Researcher: How does a small helical binder grip a surface where greasy side chains lie among lysines and arginines? That is the problem posed by this COX assembly mitochondrial protein from Aculeata.

The target is: MRIMTKTEMTVPWKGGPHDLGDPDDKSLRKVEKDVLIPQIMRDRAKTEKCVQEVEEFTECCKKTYILMPFQCKAQNTALVDCLTKWYNDSTFQEECKEQYLNERSQYRRTGIPQRSKFSRMQSNT

Our 77-residue starting minibinder is: EDEEEDDGASSLVLAFLLFQLIKRLIELYKYVEENDDPEDAAEALEFAFEKAIEALIIYSTPGGGPDSYYKIYLLII

Here is the predicted structure of the unmutated complex.
């Protein structure tokens, strides 16, 4: 038994306070390693690491309309190569793993998903 | 007669996007089938469902013709 705050004293151990899992668990399941964290890596690579490649691809797509896979092939190749580079970067993998674990911990602790799909949709009206 | 003119290119883009989504769903289905853990299945399905809904919203948004397709592609890759 470890020293706990009031909040930690109410946390059910393996099931967590909302039966969603232990908020303090750092282990990863297969689906988390092979599906969920890679998705975070792809999303962050697009917004943080490959920003210019995304912008160049986006600008090309806007000019070529619906022919984007054919007329923007060079921009697409550069974007895919950049994403692949960061997908294989072990330091980046650890950063995304830590982000996932933090978001999972908060979800398990509060029962509230880290991102509300409706909050993003409200800002897009 | 033949109908693969301009809208044929649009249909090819949509078919390409659908194929990419189906590939993702098949990969997810394999992980769910191989792992009988209900928590893994729930998290994987929730993630896939969120992505599918996000893609459908982008596709269905007014003014989302050709400007929508690259957004859906970026969501997938």
């Amino acid at each position: 038994m470890r020293i706990m705050t009031k909040t930690e004293m109410t946390v059910p151990w393996k099931g967590g306070p909302h039966d969603l899992g232990d908020p303090d668990d750092k282990s990863l399941r297969k689906v988390e390693k092979d599906v969920l964290i890679p998705q975070i890596m792809r999303d962050r690579a697009k917004t943080e690491k490959c920003v210019q490649e995304v912008e160049e691809f986006t600008e090309c797509c806007k000019k070529t309309y619906i022919l984007m896979p054919f007329q923007c092939k060079a921009q697409n190749t550069a974007l895919v190569d950049c994403l692949t580079k960061w997908y294989n970067d072990s330091t980046f993998q650890e950063e995304c793993k830590e982000q996932y674990l933090n978001e999972r911990s908060q979800y398990r602790r509060t029962g509230i998903p880290q991102r509300s799909k409706f909050s993003r949709m409200q800002s897009n009206t | 007669e033949d109908e693969e003119e301009d809208d044929g290119a649009s249909s090819l883009v949509l078919a390409f996007l659908l194929f990419q989504l189906i590939k993702r769903l098949i990969e997810l289905y394999k992980y769910v089938e191989e792992n009988d853990d209900p928590e893994d299945a729930a998290e994987a399905l929730e993630f896939a469902f969120e992505k599918a809904i996000e893609a459908l919203i982008i596709y269905s948004t007014p003014g989302g013709g050709p400007d929508s397709y690259y957004k859906i592609y970026l969501l997938i890759i």

Modeller: The structures and binding effects here are all computed, and would need confirming by experiment. Every swap is in the binder, and each step is compared with the working design, the best so far.

Researcher: Is Leu75→Glu/Ile77→Val predicted to bind worse than the start?

Modeller: Yes, worse, and it cannot be placed reliably. Leu75 only grazes target Lys46, while the terminal Ile77 rests on target Leu79 and Leu83 and hydrogen-bonds to Arg42 through its backbone. Either swap could be responsible.

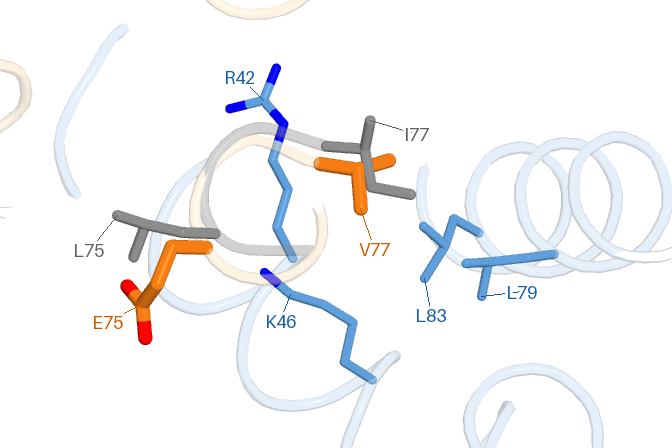
Ile77→Val and Leu75→Glu near target Arg42, Lys46, Leu79 and Leu83, with old side chains gray, new ones orange and target residues blue. Only one of the repeated predictions is pictured each time, with dashes for its possible hydrogen bonds; the text counts only contacts that most of the models share.

Researcher: Does Tyr31→Glu/Tyr69→Leu enhance binding?

Modeller: No, predicted binding is about unchanged, so the start stays. Glu31 still touches target Asp34, but brings like charges together, and Leu69 keeps little of tyrosine's contact with target Met68. Binder Leu28 newly meets target Val35, perhaps compensating.

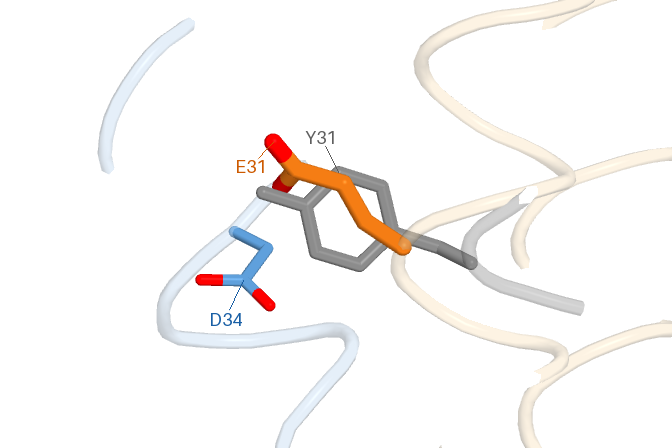
Tyr31→Glu beside target Asp34, with the old binder laid onto the new pose.

Researcher: Should Tyr31→Val/Asn35→Trp/Tyr69→Asp/Leu74→Gln go into affinity maturation?

Modeller: No, it is predicted to undermine binding, leaving no dependable pose. Leu74 lies against target Phe57 and Tyr69 against Met68, so polar replacements may suit them poorly. The swaps near target Asp34 and Lys30 could also contribute.

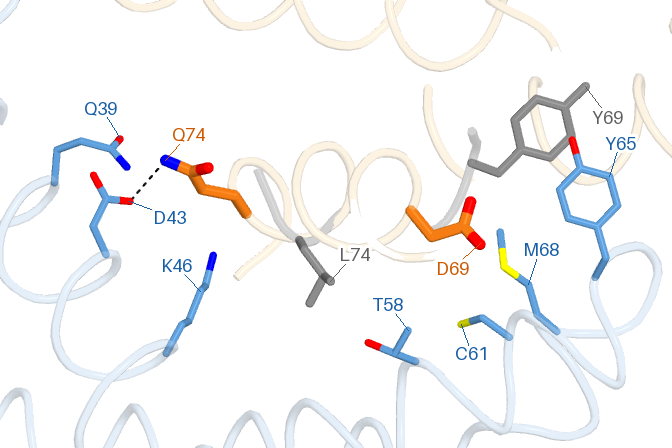
Leu74→Gln and Tyr69→Asp near target Lys46, Thr58, Cys61 and Met68.

Researcher: Is Ala44→Val/Ile77→Gln deleterious?

Modeller: Yes, in the prediction, and the pose becomes uncertain. Glutamine puts an amide where isoleucine meets the target's leucines, plausibly a poor match, though Val44 also adds bulk near target Val31.

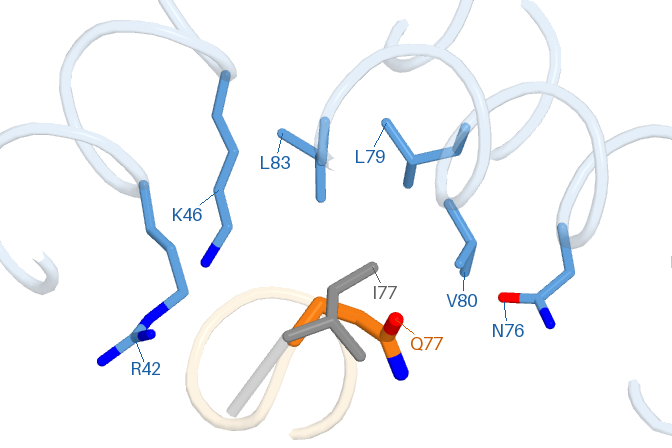
Ile77→Gln among target Arg42, Leu79, Val80 and Leu83.

Researcher: With Ala9→Ile/Ile77→Tyr, should we expect improvement?

Modeller: No, expect a decline, with no trustworthy placement. Ala9 touches target Ile66, and both swaps enlarge residues already in contact. Crowding is possible at either site.

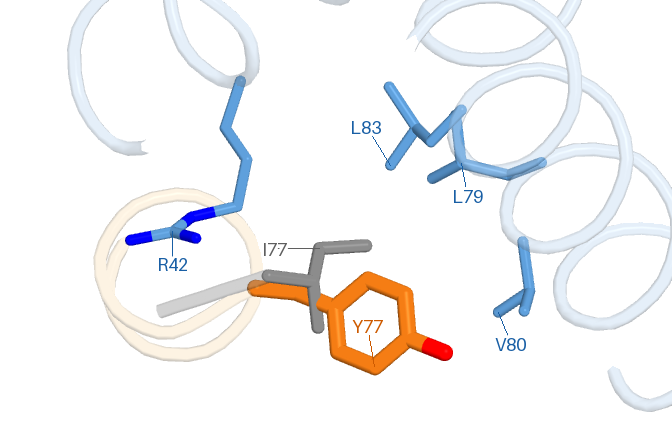
Ile77→Tyr near target Arg42, Leu79 and Leu83.

Researcher: Is Asp6→Glu/Ala9→Leu/Leu75→Phe worse than the working design?

Modeller: No, they are predicted to be comparable, so we keep the start. Leu9 retains the contact with target Ile66, Glu6 loses a faint one, and Phe75 still only brushes target Lys46. The pose shifts, bringing binder Tyr69 to target Tyr65 and binder Leu74 to target Val54. Position 9 apparently has some room.

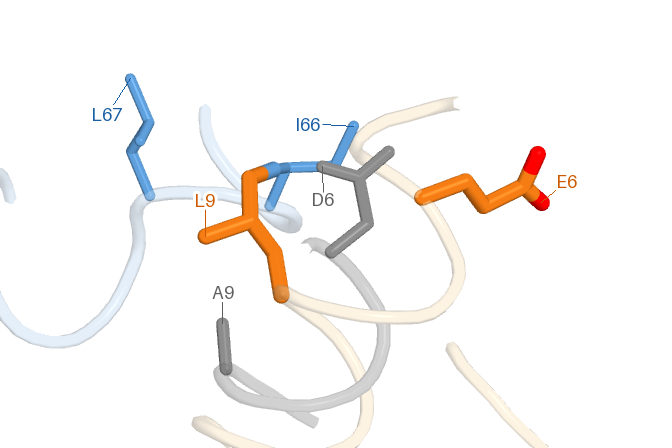
Ala9→Leu and Asp6→Glu beside target Ile66 and Leu67.

Researcher: Does Glu50→Ile/Leu74→Ile strengthen binding?

Modeller: No, computed binding is essentially unaltered, and neither is kept. Ile50 adds target Phe118 to the existing Lys117 contact. Ile74 preserves both the contact with target Phe57 and the backbone hydrogen bond to Lys46, as suits a conservative swap.

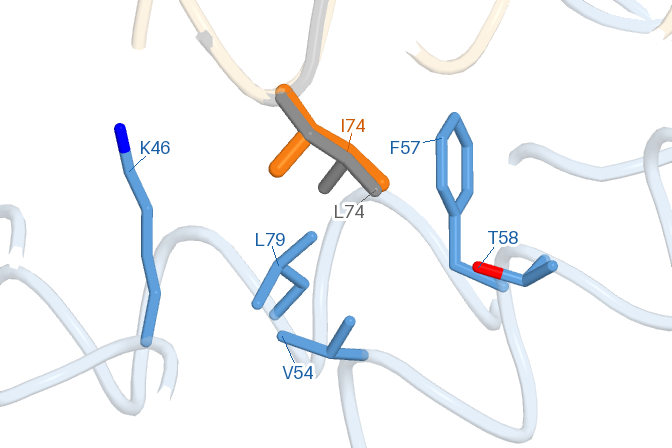
Leu74→Ile among target Lys46, Val54, Phe57 and Leu79.

Researcher: Should Lys51→His/Ile77→Trp go forward?

Modeller: No, it is predicted to weaken binding, and its pose is unresolved. Lys51 lies against target Gln39, so that swap may matter. But glutamine, tyrosine and tryptophan at 77 all accompany declines, suggesting that polar or bulky groups fit badly there.

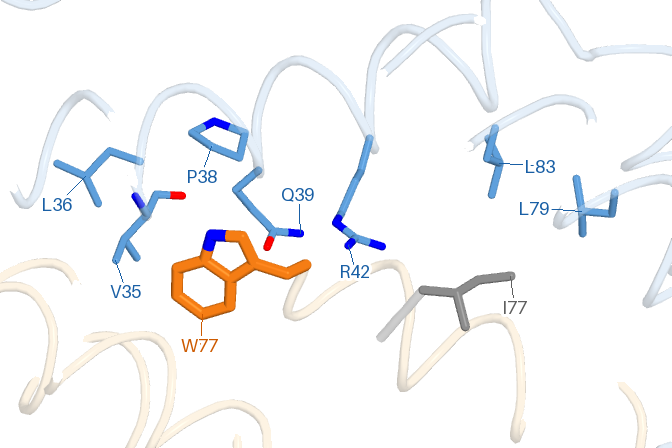
Ile77→Trp laid onto the earlier pose, near target Gln39, Arg42, Leu79 and Leu83.

Researcher: Is Ala44→Asp/Glu50→Trp harmful?

Modeller: Yes, harmful as modelled, with no convincing pose. Aspartate brings charge near target Val31, and tryptophan adds bulk by target Lys117. Since valine at 44 also accompanies a decline, that position may need to stay small.

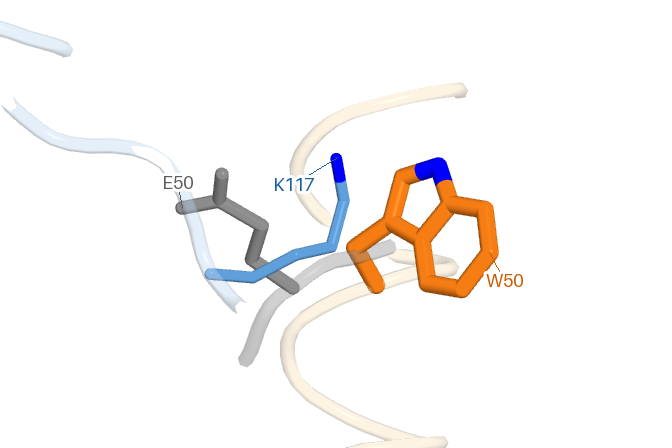
Glu50→Trp beside target Lys117.

Researcher: Would Tyr31→Phe/Glu43→Gln/Glu54→Arg/Tyr70→Asn improve the binder?

Modeller: No, expect no meaningful change; the start remains. Phe31 reaches target Lys30 and Val31 as well as Asp34, and Arg54 meets target Met121. Gln43 trades a salt bridge with target Arg29 for a hydrogen bond, while touching Val31 and Leu36. Asn70 gives up target Thr58 and Lys62 but finds Phe57. Gains and losses may cancel.

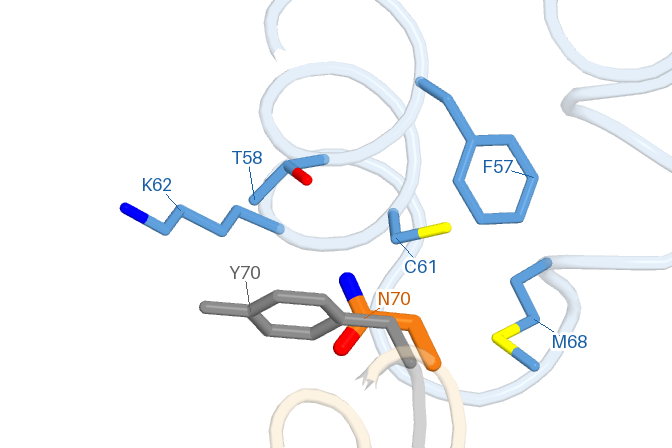
Tyr70→Asn near target Phe57, Thr58, Cys61 and Lys62.

Researcher: Is Tyr31→Phe/Thr61→Glu/Ile77→Val worse than the working design?

Modeller: No, it is predicted to be better and becomes the working design. Without tyrosine's hydroxyl, the ring extends its contact from target Asp34 to Lys30, Val31 and Val35, a partly greasy patch. Position 61 makes no lasting contact. Val77 keeps target Leu83 but loses Leu79, and binder Leu74 gains target Val54. Valine is thus tolerated here, casting suspicion on Glu75 in the first step.

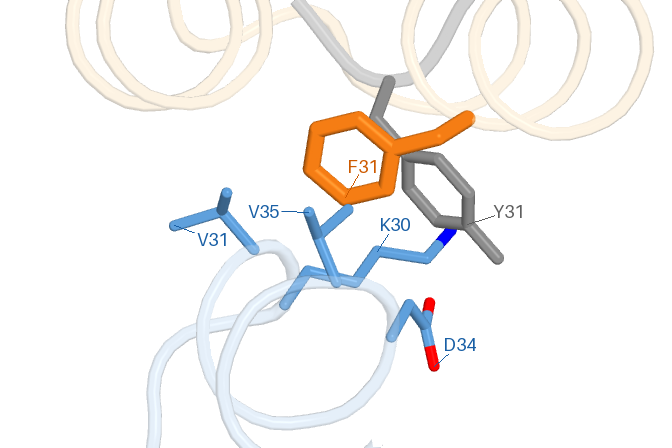
Tyr31→Phe against target Lys30, Val31, Asp34 and Val35.

Researcher: Does Phe16→Trp/Lys51→Leu enhance binding?

Modeller: Yes, the predicted gain is large, and both are kept. Trp16 reaches target Pro69, where phenylalanine has no stable contact. In the working design Lys51 sits near target Arg120; leucine removes that like-charge pairing and meets Phe118. Binder Phe47 also gains target Phe118, binder Leu17 meets target Met68, and binder Arg24 hydrogen-bonds to target Gln39. Less repulsion and more nonpolar contact probably help, but the swaps cannot be credited separately.

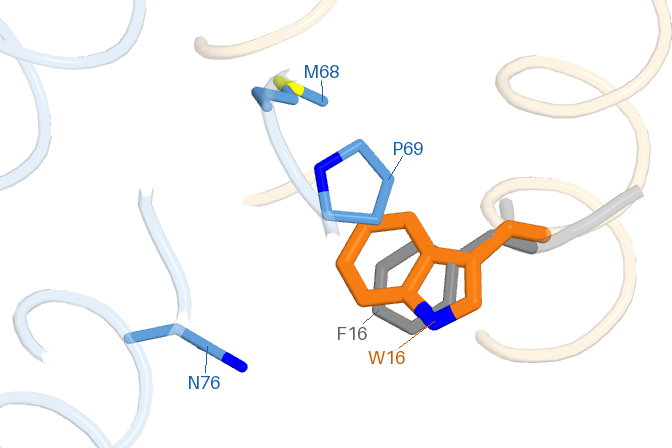
Phe16→Trp near target Met68, Pro69 and Asn76.

Researcher: Should Val13→Ile/Phe31→Tyr/Tyr69→Phe/Val77→Ile go into maturation?

Modeller: No, it is predicted to undermine binding. Tyr31 loses target Val31 and binder Leu74 loses target Val54. Yet Ile13 keeps its partners, Phe69 gains target Ile66, and Ile77 regains target Leu79. More contact need not help, and these contacts only partly explain the decline.

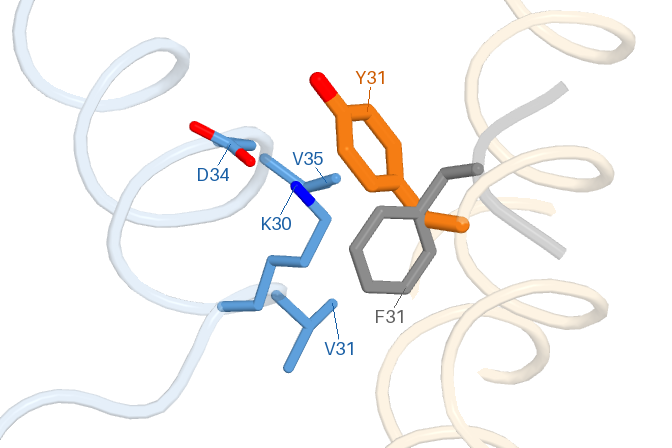
Phe31→Tyr beside target Lys30, Val31, Asp34 and Val35.

Researcher: Is Glu50→Leu/Leu75→Phe deleterious?

Modeller: No, it is advantageous in the prediction, and both carry forward. Both positions touch target Phe118 before and after, and leucine plausibly suits that ring better than a carboxylate does. Phe75 adds a backbone hydrogen bond to target Lys46, though binder Leu17 leaves target Met68. Similar swaps appear in earlier neutral steps, so context may matter.

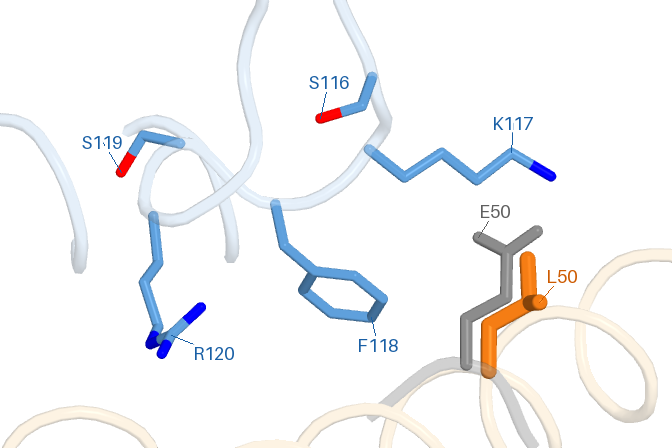
Glu50→Leu near target Lys117, Phe118 and Arg120.

Researcher: With Val13→Gln/Ala41→Lys/Ile53→Arg/Glu54→Asp, should we expect improvement?

Modeller: Yes, improvement is expected, and all are kept. Position 13 moves from target Pro69 to Ile66. Asp54 sits against target Arg120, which glutamate only skims, so opposite charges may help. Lys41 and Arg53 make no lasting contact, and binder Ser10, Pro66 and Tyr70 lose contacts, leaving the gain's source unclear.

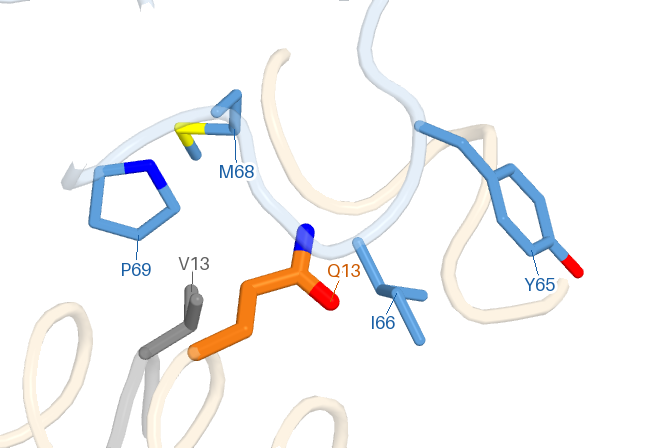
Val13→Gln near target Tyr65, Ile66, Met68 and Pro69.

Researcher: Is Asp37→Lys/Ile76→Glu worse than the working design?

Modeller: Yes, predicted far worse, with no reliable pose, so it is dropped. Asp37 has no stable target contact, while Ile76 hydrogen-bonds to target Arg42 through its backbone. Glutamate could make that bond too, so the contacts don't explain the fall; a charge there may unsettle the helix end.

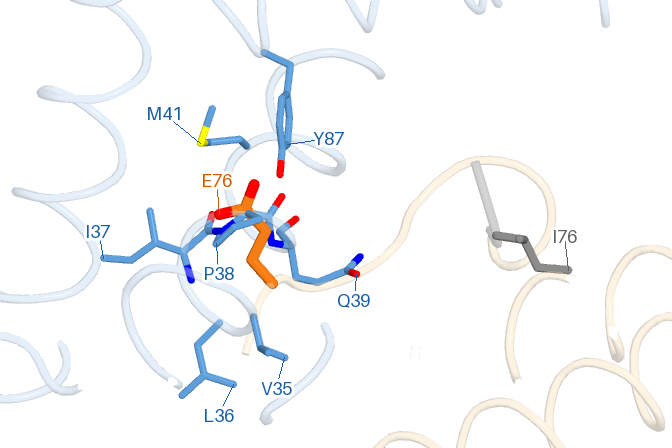
Ile76→Glu laid onto the earlier pose, near target Val35, Pro38, Gln39 and Met41.

Researcher: Which design is best overall?

Modeller: The one completed by Val13→Gln/Ala41→Lys/Ile53→Arg/Glu54→Asp. It also carries Phe16→Trp/Tyr31→Phe/Glu50→Leu/Lys51→Leu/Thr61→Glu/Leu75→Phe/Ile77→Val. It is predicted to bind far better than the start, with a confidently modelled interface.

Its sequence is: EDEEEDDGASSLQLAWLLFQLIKRLIELYKFVEENDDPEDKAEALEFAFLLARDALIIYSEPGGGPDSYYKIYLFIV

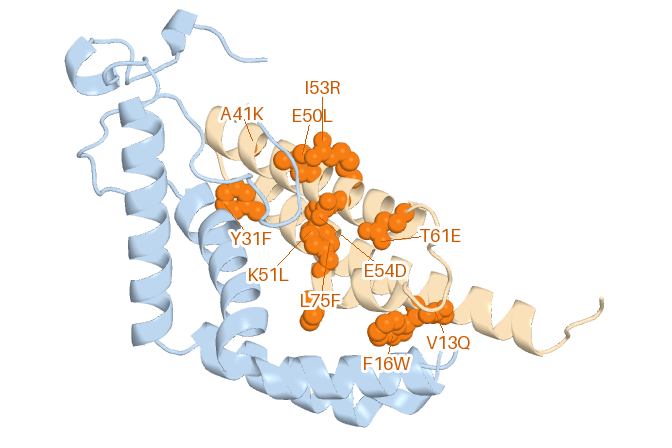
The final complex, with the target pale blue, the binder pale orange and side chains differing from the start as orange spheres.

Researcher: What does this target want from a binder?

Modeller: The predictions favor nonpolar contact edged with complementary charge. On the binder's first helix, that means Trp16 against target Pro69 and Phe31 over target Val31 and Val35. On the second, Phe47, Leu50 and Leu51 gather around target Phe118, while acidic Asp40 and Glu43 pair with target Arg29, and Asp54 meets Arg120. On the third, Tyr73 and an aliphatic residue at 74 cover target Phe57. The backbone of binder residues 74 to 77 bonds to target Lys46 and Arg42, with a compact Val77 against Leu83.

The predictions argue against lysine at 51, glutamate at 75 or 76, anything larger than alanine at 44, and polar or aromatic residues at 77. Because the swaps come in groups, each of these preferences is an inference.